# Mutating a nanobody against a Burkholderiales protein

The target is a regulator of ribonuclease activity B domain-containing protein from Burkholderiales.

Target sequence: MRKIIVAMAVLFLSTAYADRDALVIQALIANGSDTSKVHEIDFFLDFENLTQANVVAESMESQGFSVKVFENEDQTATIEAKKSLIPTLDNIHRISSYLDKLTTKHGGSYDGWGTEIVE

Starting nanobody, numbered sequentially along the chain: QVQLVESGGGLVQAGGSLRLSCAASGSDKTMAEMGWYRQAPGKQREVVATSTSGGTINYADSVKGRFTISRDNDKNTVDLQMNNLKPEDTADYYCRARLNLDFGGVIFYWGQGTQVTVSS

Modelled complex:
Amino acid sequence: MRKIIVAMAVLFLSTAYADRDALVIQALIANGSDTSKVHEIDFFLDFENLTQANVVAESMESQGFSVKVFENEDQTATIEAKKSLIPTLDNIHRISSYLDKLTTKHGGSYDGWGTEIVE
Amino acid sequence: QVQLVESGGGLVQAGGSLRLSCAASGSDKTMAEMGWYRQAPGKQREVVATSTSGGTINYADSVKGRFTISRDNDKNTVDLQMNNLKPEDTADYYCRARLNLDFGGVIFYWGQGTQVTVSS
């Protein structure tokens, strides 16, 4: 019962590089998370300044994220945005694509996502 | 399989000191951040102190000057020296660790908590 080796290679290369989200999901499973359950997922964005961060934060709040904005000592800024969802590859890819587009439009970078283990 | 184990809690009178310790086991990677959070009865969990692996430290205003965080990156441990304790410091104290994955993801871990009670 033990090993669920979900080696479902999407043969066409969703590619190992393009599938950072798949790698995070695999790491969650390896660390004991049940990825069929809802997780409260944090998404991390970095910005050169607080003004950029606040513009993006407003957009993300309008899309249902719970957003916290932090200004760093060097006056860069970080967003930690939360959303509860089941971390399937499709669900995460949809958000990653949205965040990549949003930061391309307004500056900043989408740095990835994380969550607590849900058993 | 990362587990965080806290220790060092207990009962102490106001003005006293305690040292909390937390060790993260089950990973050969240095945690990107380790820190201490606390939750008093009926209140939300709040940050007390955090330390990044690069040495950036932050404290809540209510503990500055009284608490000192320190960490050992090689052992994945973080300690909180708590001096001049006050009754309002009474809470369950939780260790938290952030693991950054090589490919950009993050996993957060919490300990089970250790109780600190400060009597007046």

All structures and binding effects described here, however plausible, are computed rather than measured.

## 1. V106L, F108Q and Y109K

Is weaker binding predicted with V106L, F108Q and Y109K in the binder's CDR3 loop?

Result: Yes, weaker binding is predicted. In the starting design, binder V106 and F108 lie against target F44 and form backbone hydrogen bonds with a target strand, while binder Y109 hydrogen-bonds to target N31. The variant cannot be placed reliably on the target. Losing aromatic surface may matter, but no single mutation can be blamed.

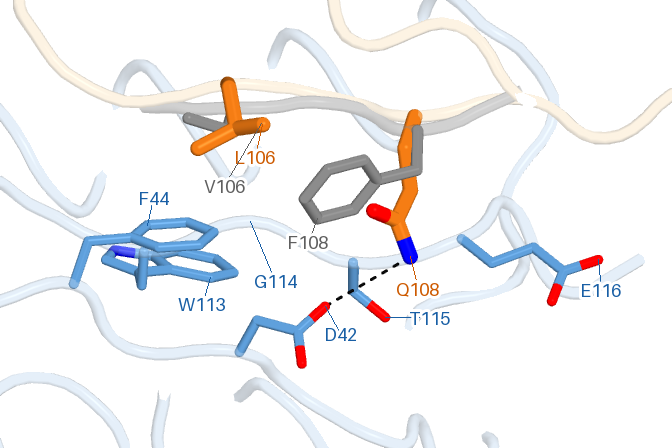
F108Q and V106L near target D42, F44 and W113 to E116, with old side chains gray, new ones orange and target residues blue. Here and below, any dashes link polar atoms that lie close in one sampled model; the text goes by what most predictions agree on, which may be fewer bonds.

## 2. R98Y

Is R98Y, also in CDR3, a neutral change as far as binding goes?

Result: Yes, it is predicted to be about neutral, and the starting design stays. Binder R98 only grazes target F44, and the tyrosine only grazes target E80, which suggests a peripheral position. The hydrogen bond from binder Y109 to target N31 disappears without an evident net cost.

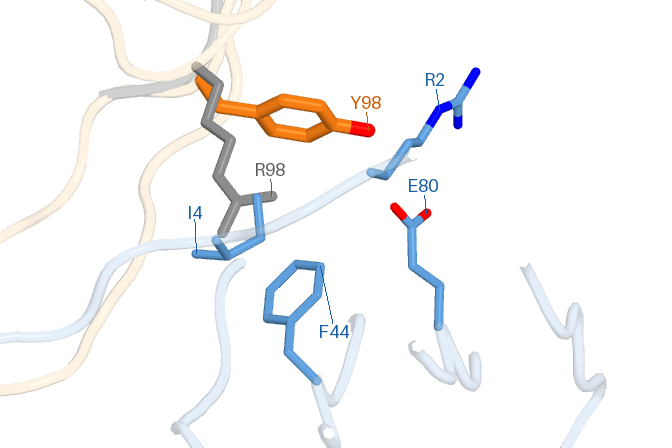
R98Y with target R2, I4, F44 and E80.

## 3. R98L, F108G and Y109V

Is binding preserved in the variant carrying R98L, F108G and Y109V?

Result: No, predicted binding is greatly reduced, and no dependable complex emerges. Glycine removes the binder ring that rests on target D42, F44 and T115, and valine lacks the hydroxyl to bond with target N31. Either loss could contribute, as could R98L.

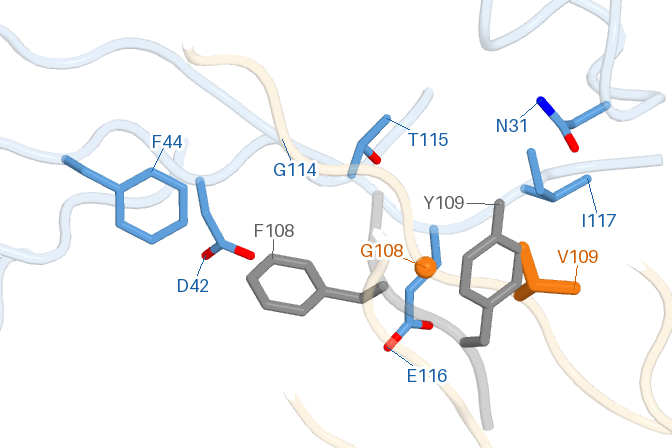
F108G and Y109V with target N31, D42, F44 and G114 to I117.

## 4. R98F, F103L and G105D

Are R98F, F103L and G105D together expected to weaken binding?

Result: Yes, much weaker binding is expected. Originally, binder F103 leans on L23, V24 and A27 of a target helix, and binder G105 brushes target V24 and W113. The variant's placement is uncertain, so we can only infer that leucine covers the helix less well, or that a charged aspartate sits poorly beside nonpolar groups.

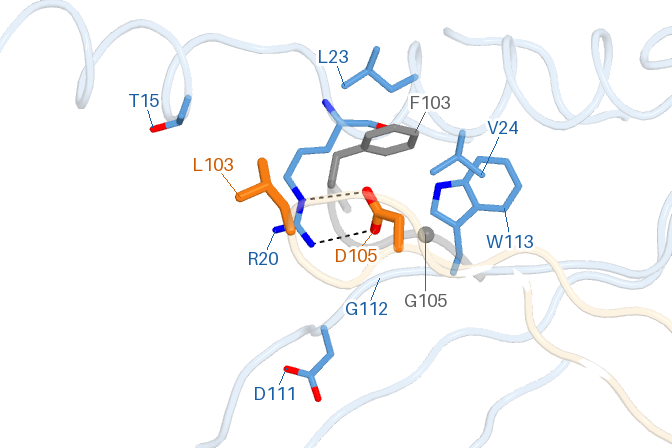
F103L and G105D with target R20, L23, V24 and D111 to W113.

## 5. R98L, G105N and Y109K

Is the combination of R98L, G105N and Y109K neutral for binding?

Result: No, it is predicted to be detrimental, with no trustworthy bound arrangement. Asparagine adds bulk where binder G105 passes close to the target, and a flexible lysine replaces the tyrosine that bonds to target N31. These effects cannot be separated from each other or from R98L.

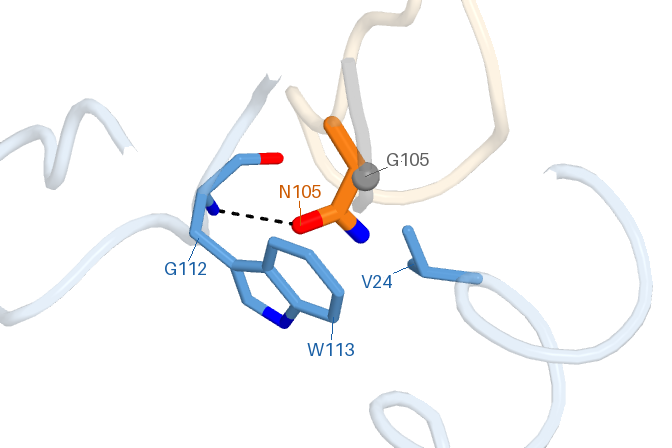
G105N with target V24, G112 and W113.

## 6. F103Y

Does the F103Y variant preserve binding to the target?

Result: Binding is predicted to be preserved and improved, making this the best design so far. The binder's ring stays against target L23 and V24, though it no longer lies on A27. A hydroxyl may suit a partly exposed spot on the helix, but no new hydrogen bond appears here to explain the gain.

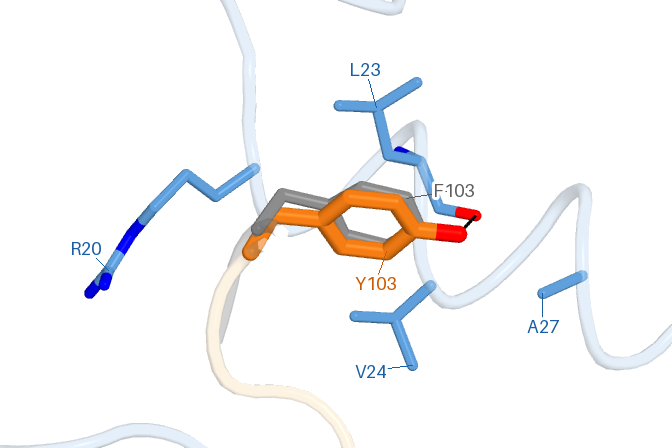
F103Y with target R20, L23, V24 and A27.

## 7. V106I

Is adding V106I expected to weaken binding relative to the best design so far?

Result: Yes, weaker binding is predicted, so valine stays. Isoleucine keeps the contact with target F44 and the backbone hydrogen bond to target W113, but the bond to target T115 is lost. With these neighbours, the slightly larger side chain may nudge the paired backbones apart.

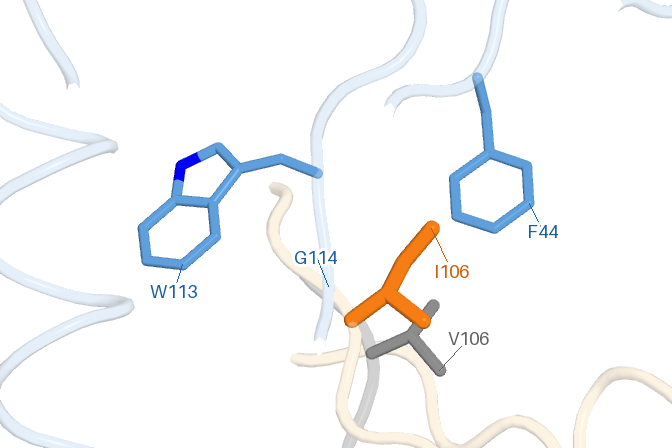
V106I with target F44, W113 and G114.

## 8. Y109N

Is Y109N a neutral mutation for binding?

Result: No, it is computed to be strongly detrimental. In the best design so far, binder Y109 both bonds to target N31 and rests against target I117. Asparagine can form hydrogen bonds too, but probably lacks the reach and nonpolar surface needed here. The variant has no reliable bound structure in which to check this.

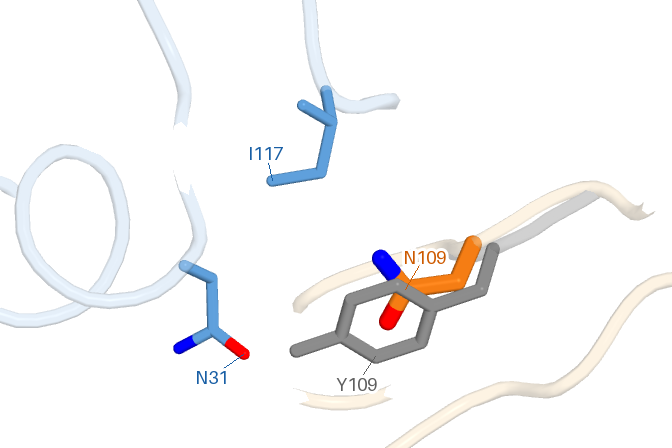
Y109N with target N31 and I117.

## 9. R98Q, V106I and F108W

Is binding preserved when R98Q, V106I and F108W arrive together?

Result: It is predicted to be preserved and improved, and all three mutations are carried forward alongside F103Y. Binder W108 covers target D42, F44 and T115 as phenylalanine did, and lies against G114 in place of E116. Binder Q98 makes no lasting contact, while binder L101 gains one with target A27.

Notice that binder I106 now keeps its backbone bonds to both W113 and T115 of the target. A mutation that hurts alone can belong to a favorable combination, although this variant does not tell us which member supplies the benefit.

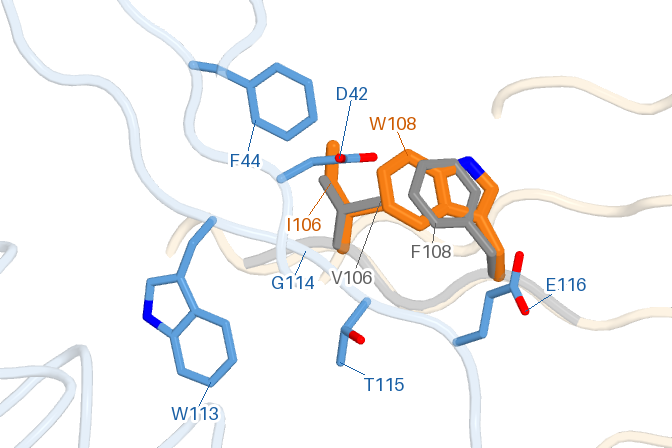
F108W and V106I with target D42, F44 and W113 to E116.

## 10. Y103F, I107L and Y109V

Is the variant with Y103F, I107L and Y109V expected to bind less well than the best design so far?

Result: No, comparable binding is expected, and the mutations are not kept. Binder F103 loses contact with target V24 and a hydrogen bond that tyrosine now makes to the target's L23 backbone. Binder L107 trades target I117 for N31, and binder V109 loses the N31 bond and scarcely reaches I117.

Gains elsewhere may compensate. Binder R96 forms a salt bridge with target E116, and binder W108 adds contact with E116 and a backbone bond to target I117.

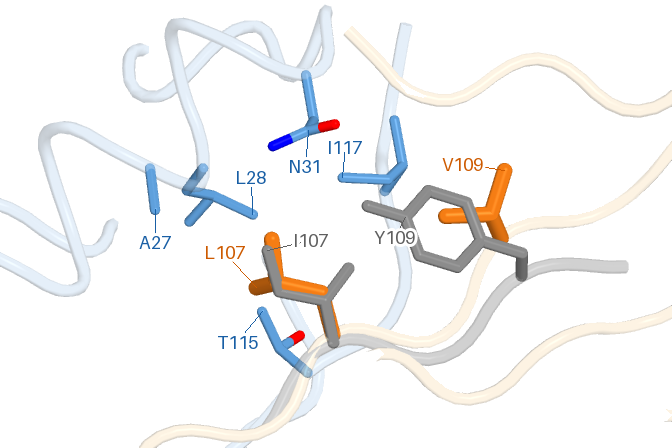
I107L and Y109V with target A27, L28, N31, T115 and I117.

## 11. L99A

As far as binding goes, is L99A in CDR3 neutral?

Result: No, it is predicted to be beneficial, and it joins the best design so far. Neither leucine nor alanine touches the target consistently, and binder L101 loses its contact with target A27, so the contacts do not explain the improvement. Perhaps the smaller side chain lets the loop adopt its bound shape more easily.

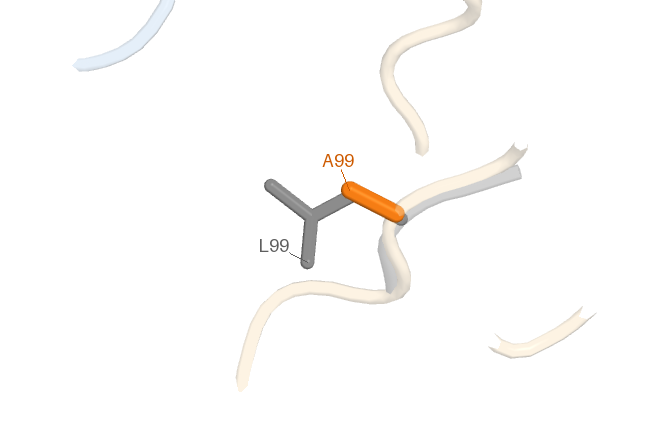
L99A, with no target residue near enough to be drawn.

## 12. I106N

Is binding to the target preserved in the I106N variant?

Result: No, predicted binding falls sharply, and the nanobody finds no convincing position. Binder I106 sets a hydrocarbon side chain against target F44 while its backbone pairs with target W113 and T115. Asparagine is polar and less inclined to form a strand, so it plausibly undermines both roles.

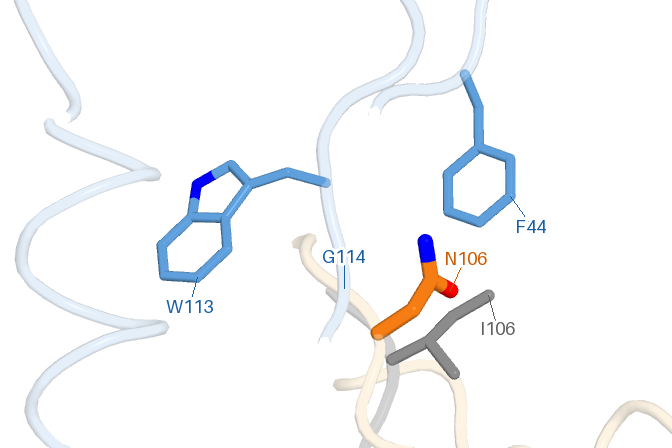
I106N with target F44, W113 and G114.

## 13. I107W

Is weaker binding expected from I107W?

Result: Yes, far weaker binding is predicted. Binder I107 fits among target A27, L28 and I117, where helix meets loop. Tryptophan is also hydrophobic but is probably too large for this space, an inference only, since the variant yields no credible complex.

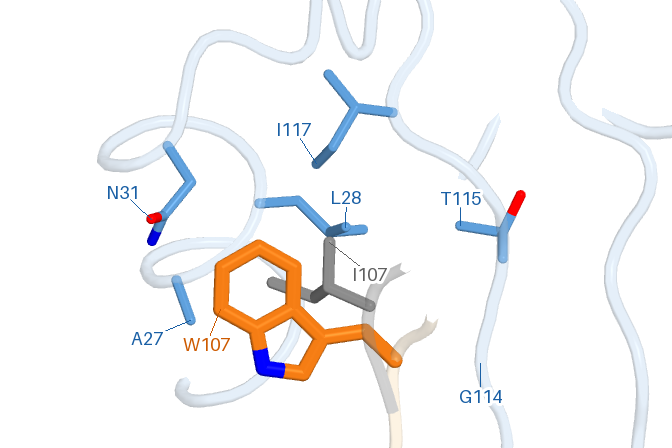
I107W with target A27, L28, N31, G114, T115 and I117.

## 14. Y103F, I106V and W108F

Is it neutral to restore three starting residues with Y103F, I106V and W108F?

Result: No, it is predicted to be highly detrimental. Binder F103 loses target V24, and binder F108 loses target F44 and G114 despite gaining a backbone bond to target I117. Binder V106 keeps the contacts of isoleucine. Because the backbone pairing survives, reduced side-chain packing is a reasonable suspect.

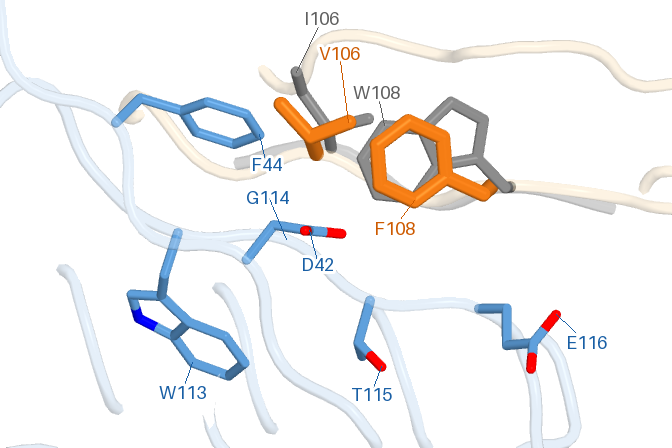
W108F and I106V with target D42, F44 and W113 to E116.

## 15. W108F

Is binding preserved with W108F alone?

Result: No, modelled binding is greatly reduced, which isolates the value of tryptophan in this design. Phenylalanine touches the same target residues and keeps the backbone bond to target T115. Elsewhere, binder V2 loses its backbone bond to target N31, and binder I106 gains contact with target G114. These shifts hardly explain so large a drop, but the broader indole ring may cover the same surface more fully.

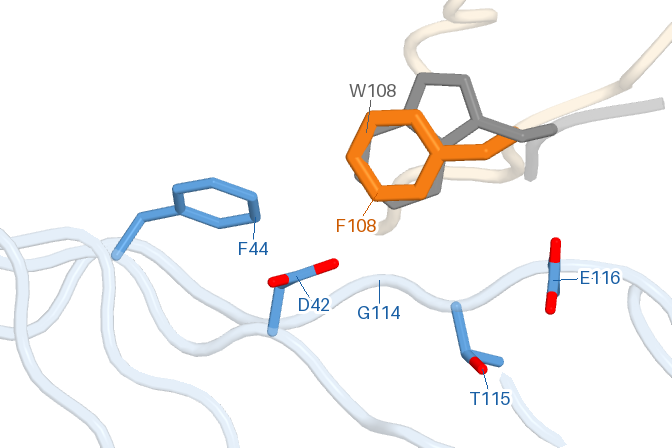
W108F with target D42, F44, G114, T115 and E116.

## 16. G104L, G105R and I107F

Is poorer binding expected with G104L, G105R and I107F?

Result: Yes, much poorer binding is predicted, with no well-defined complex. Binder G104 skims target D111 to W113, and binder G105 skims target V24 and W113. Large side chains could crowd this approach or restrict the loop's turn, while phenylalanine may overfill the space of binder I107. Their separate effects are unknown.

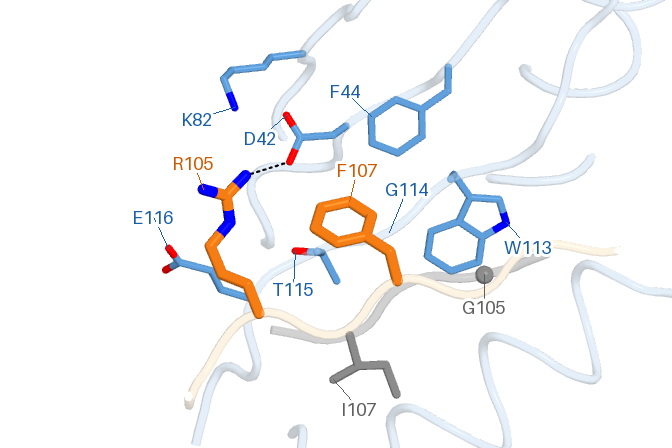
I107F and G105R with target D42, F44, K82 and W113 to E116.

## 17. Y103R

Is Y103R a neutral change for binding?

Result: No, it is predicted to be very detrimental. Binder R103 still touches target L23 but loses target V24. A flexible, charged side chain seems a poor substitute for an aromatic ring on this nonpolar face of the helix.

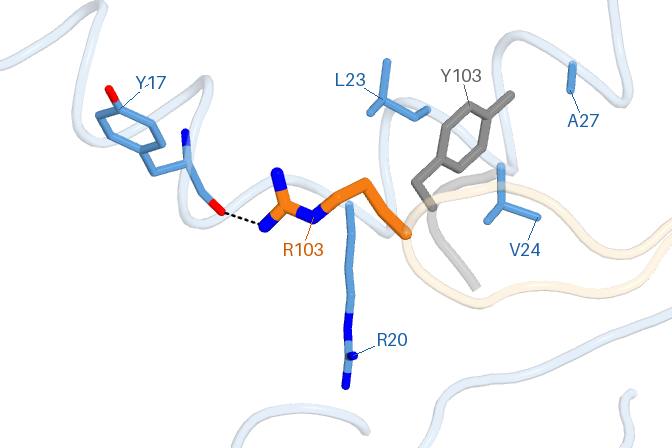
Y103R with target Y17, R20, L23, V24 and A27.

## What does this target want from a binder?

The best design overall is variant 11, which carries R98Q, L99A, F103Y, V106I and F108W. It is predicted to bind far better than the starting nanobody, and its interface is modelled with confidence.

Final sequence: QVQLVESGGGLVQAGGSLRLSCAASGSDKTMAEMGWYRQAPGKQREVVATSTSGGTINYADSVKGRFTISRDNDKNTVDLQMNNLKPEDTADYYCRAQANLDYGGIIWYWGQGTQVTVSS

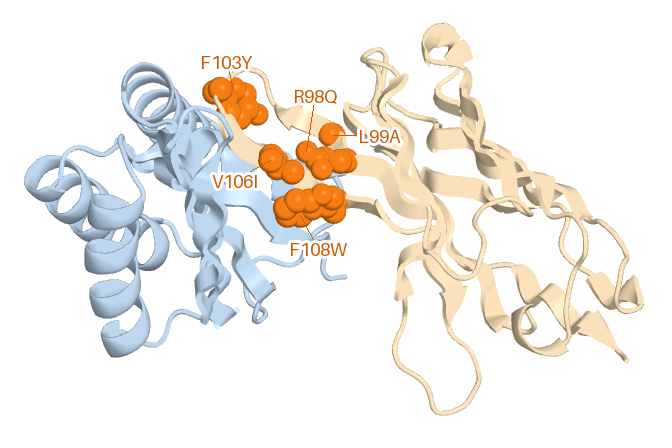
The whole final complex, with the target pale blue, the binder pale orange and side chains that differ from the start as orange spheres.

The predictions favor a CDR3 that pairs its backbone with target W113 and T115 and supplies hydrophobic side chains on both sides. On the side of target F44, they favor tryptophan at binder position 108 and a branched, nonpolar residue at 106, where the choice between valine and isoleucine appears to depend on the neighbours.

Toward the target helix, they favor an aromatic ring at binder position 103, preferably tyrosine, and a medium-sized aliphatic residue at 107, supported by binder L101 on target V24. Binder Y109 spans target N31 and I117, although valine is tolerated there in one combination. From the binder's framework, Q1 and V2 bond to target N31, and W110 bonds to target E116. Away from direct contact, alanine is preferred to leucine at binder position 99.

The predictions argue against asparagine at binder position 106 or 109, arginine at 103, tryptophan at 107 and a return to phenylalanine at 108. They also lean toward keeping binder G104 and G105, though that evidence comes only from combined mutations.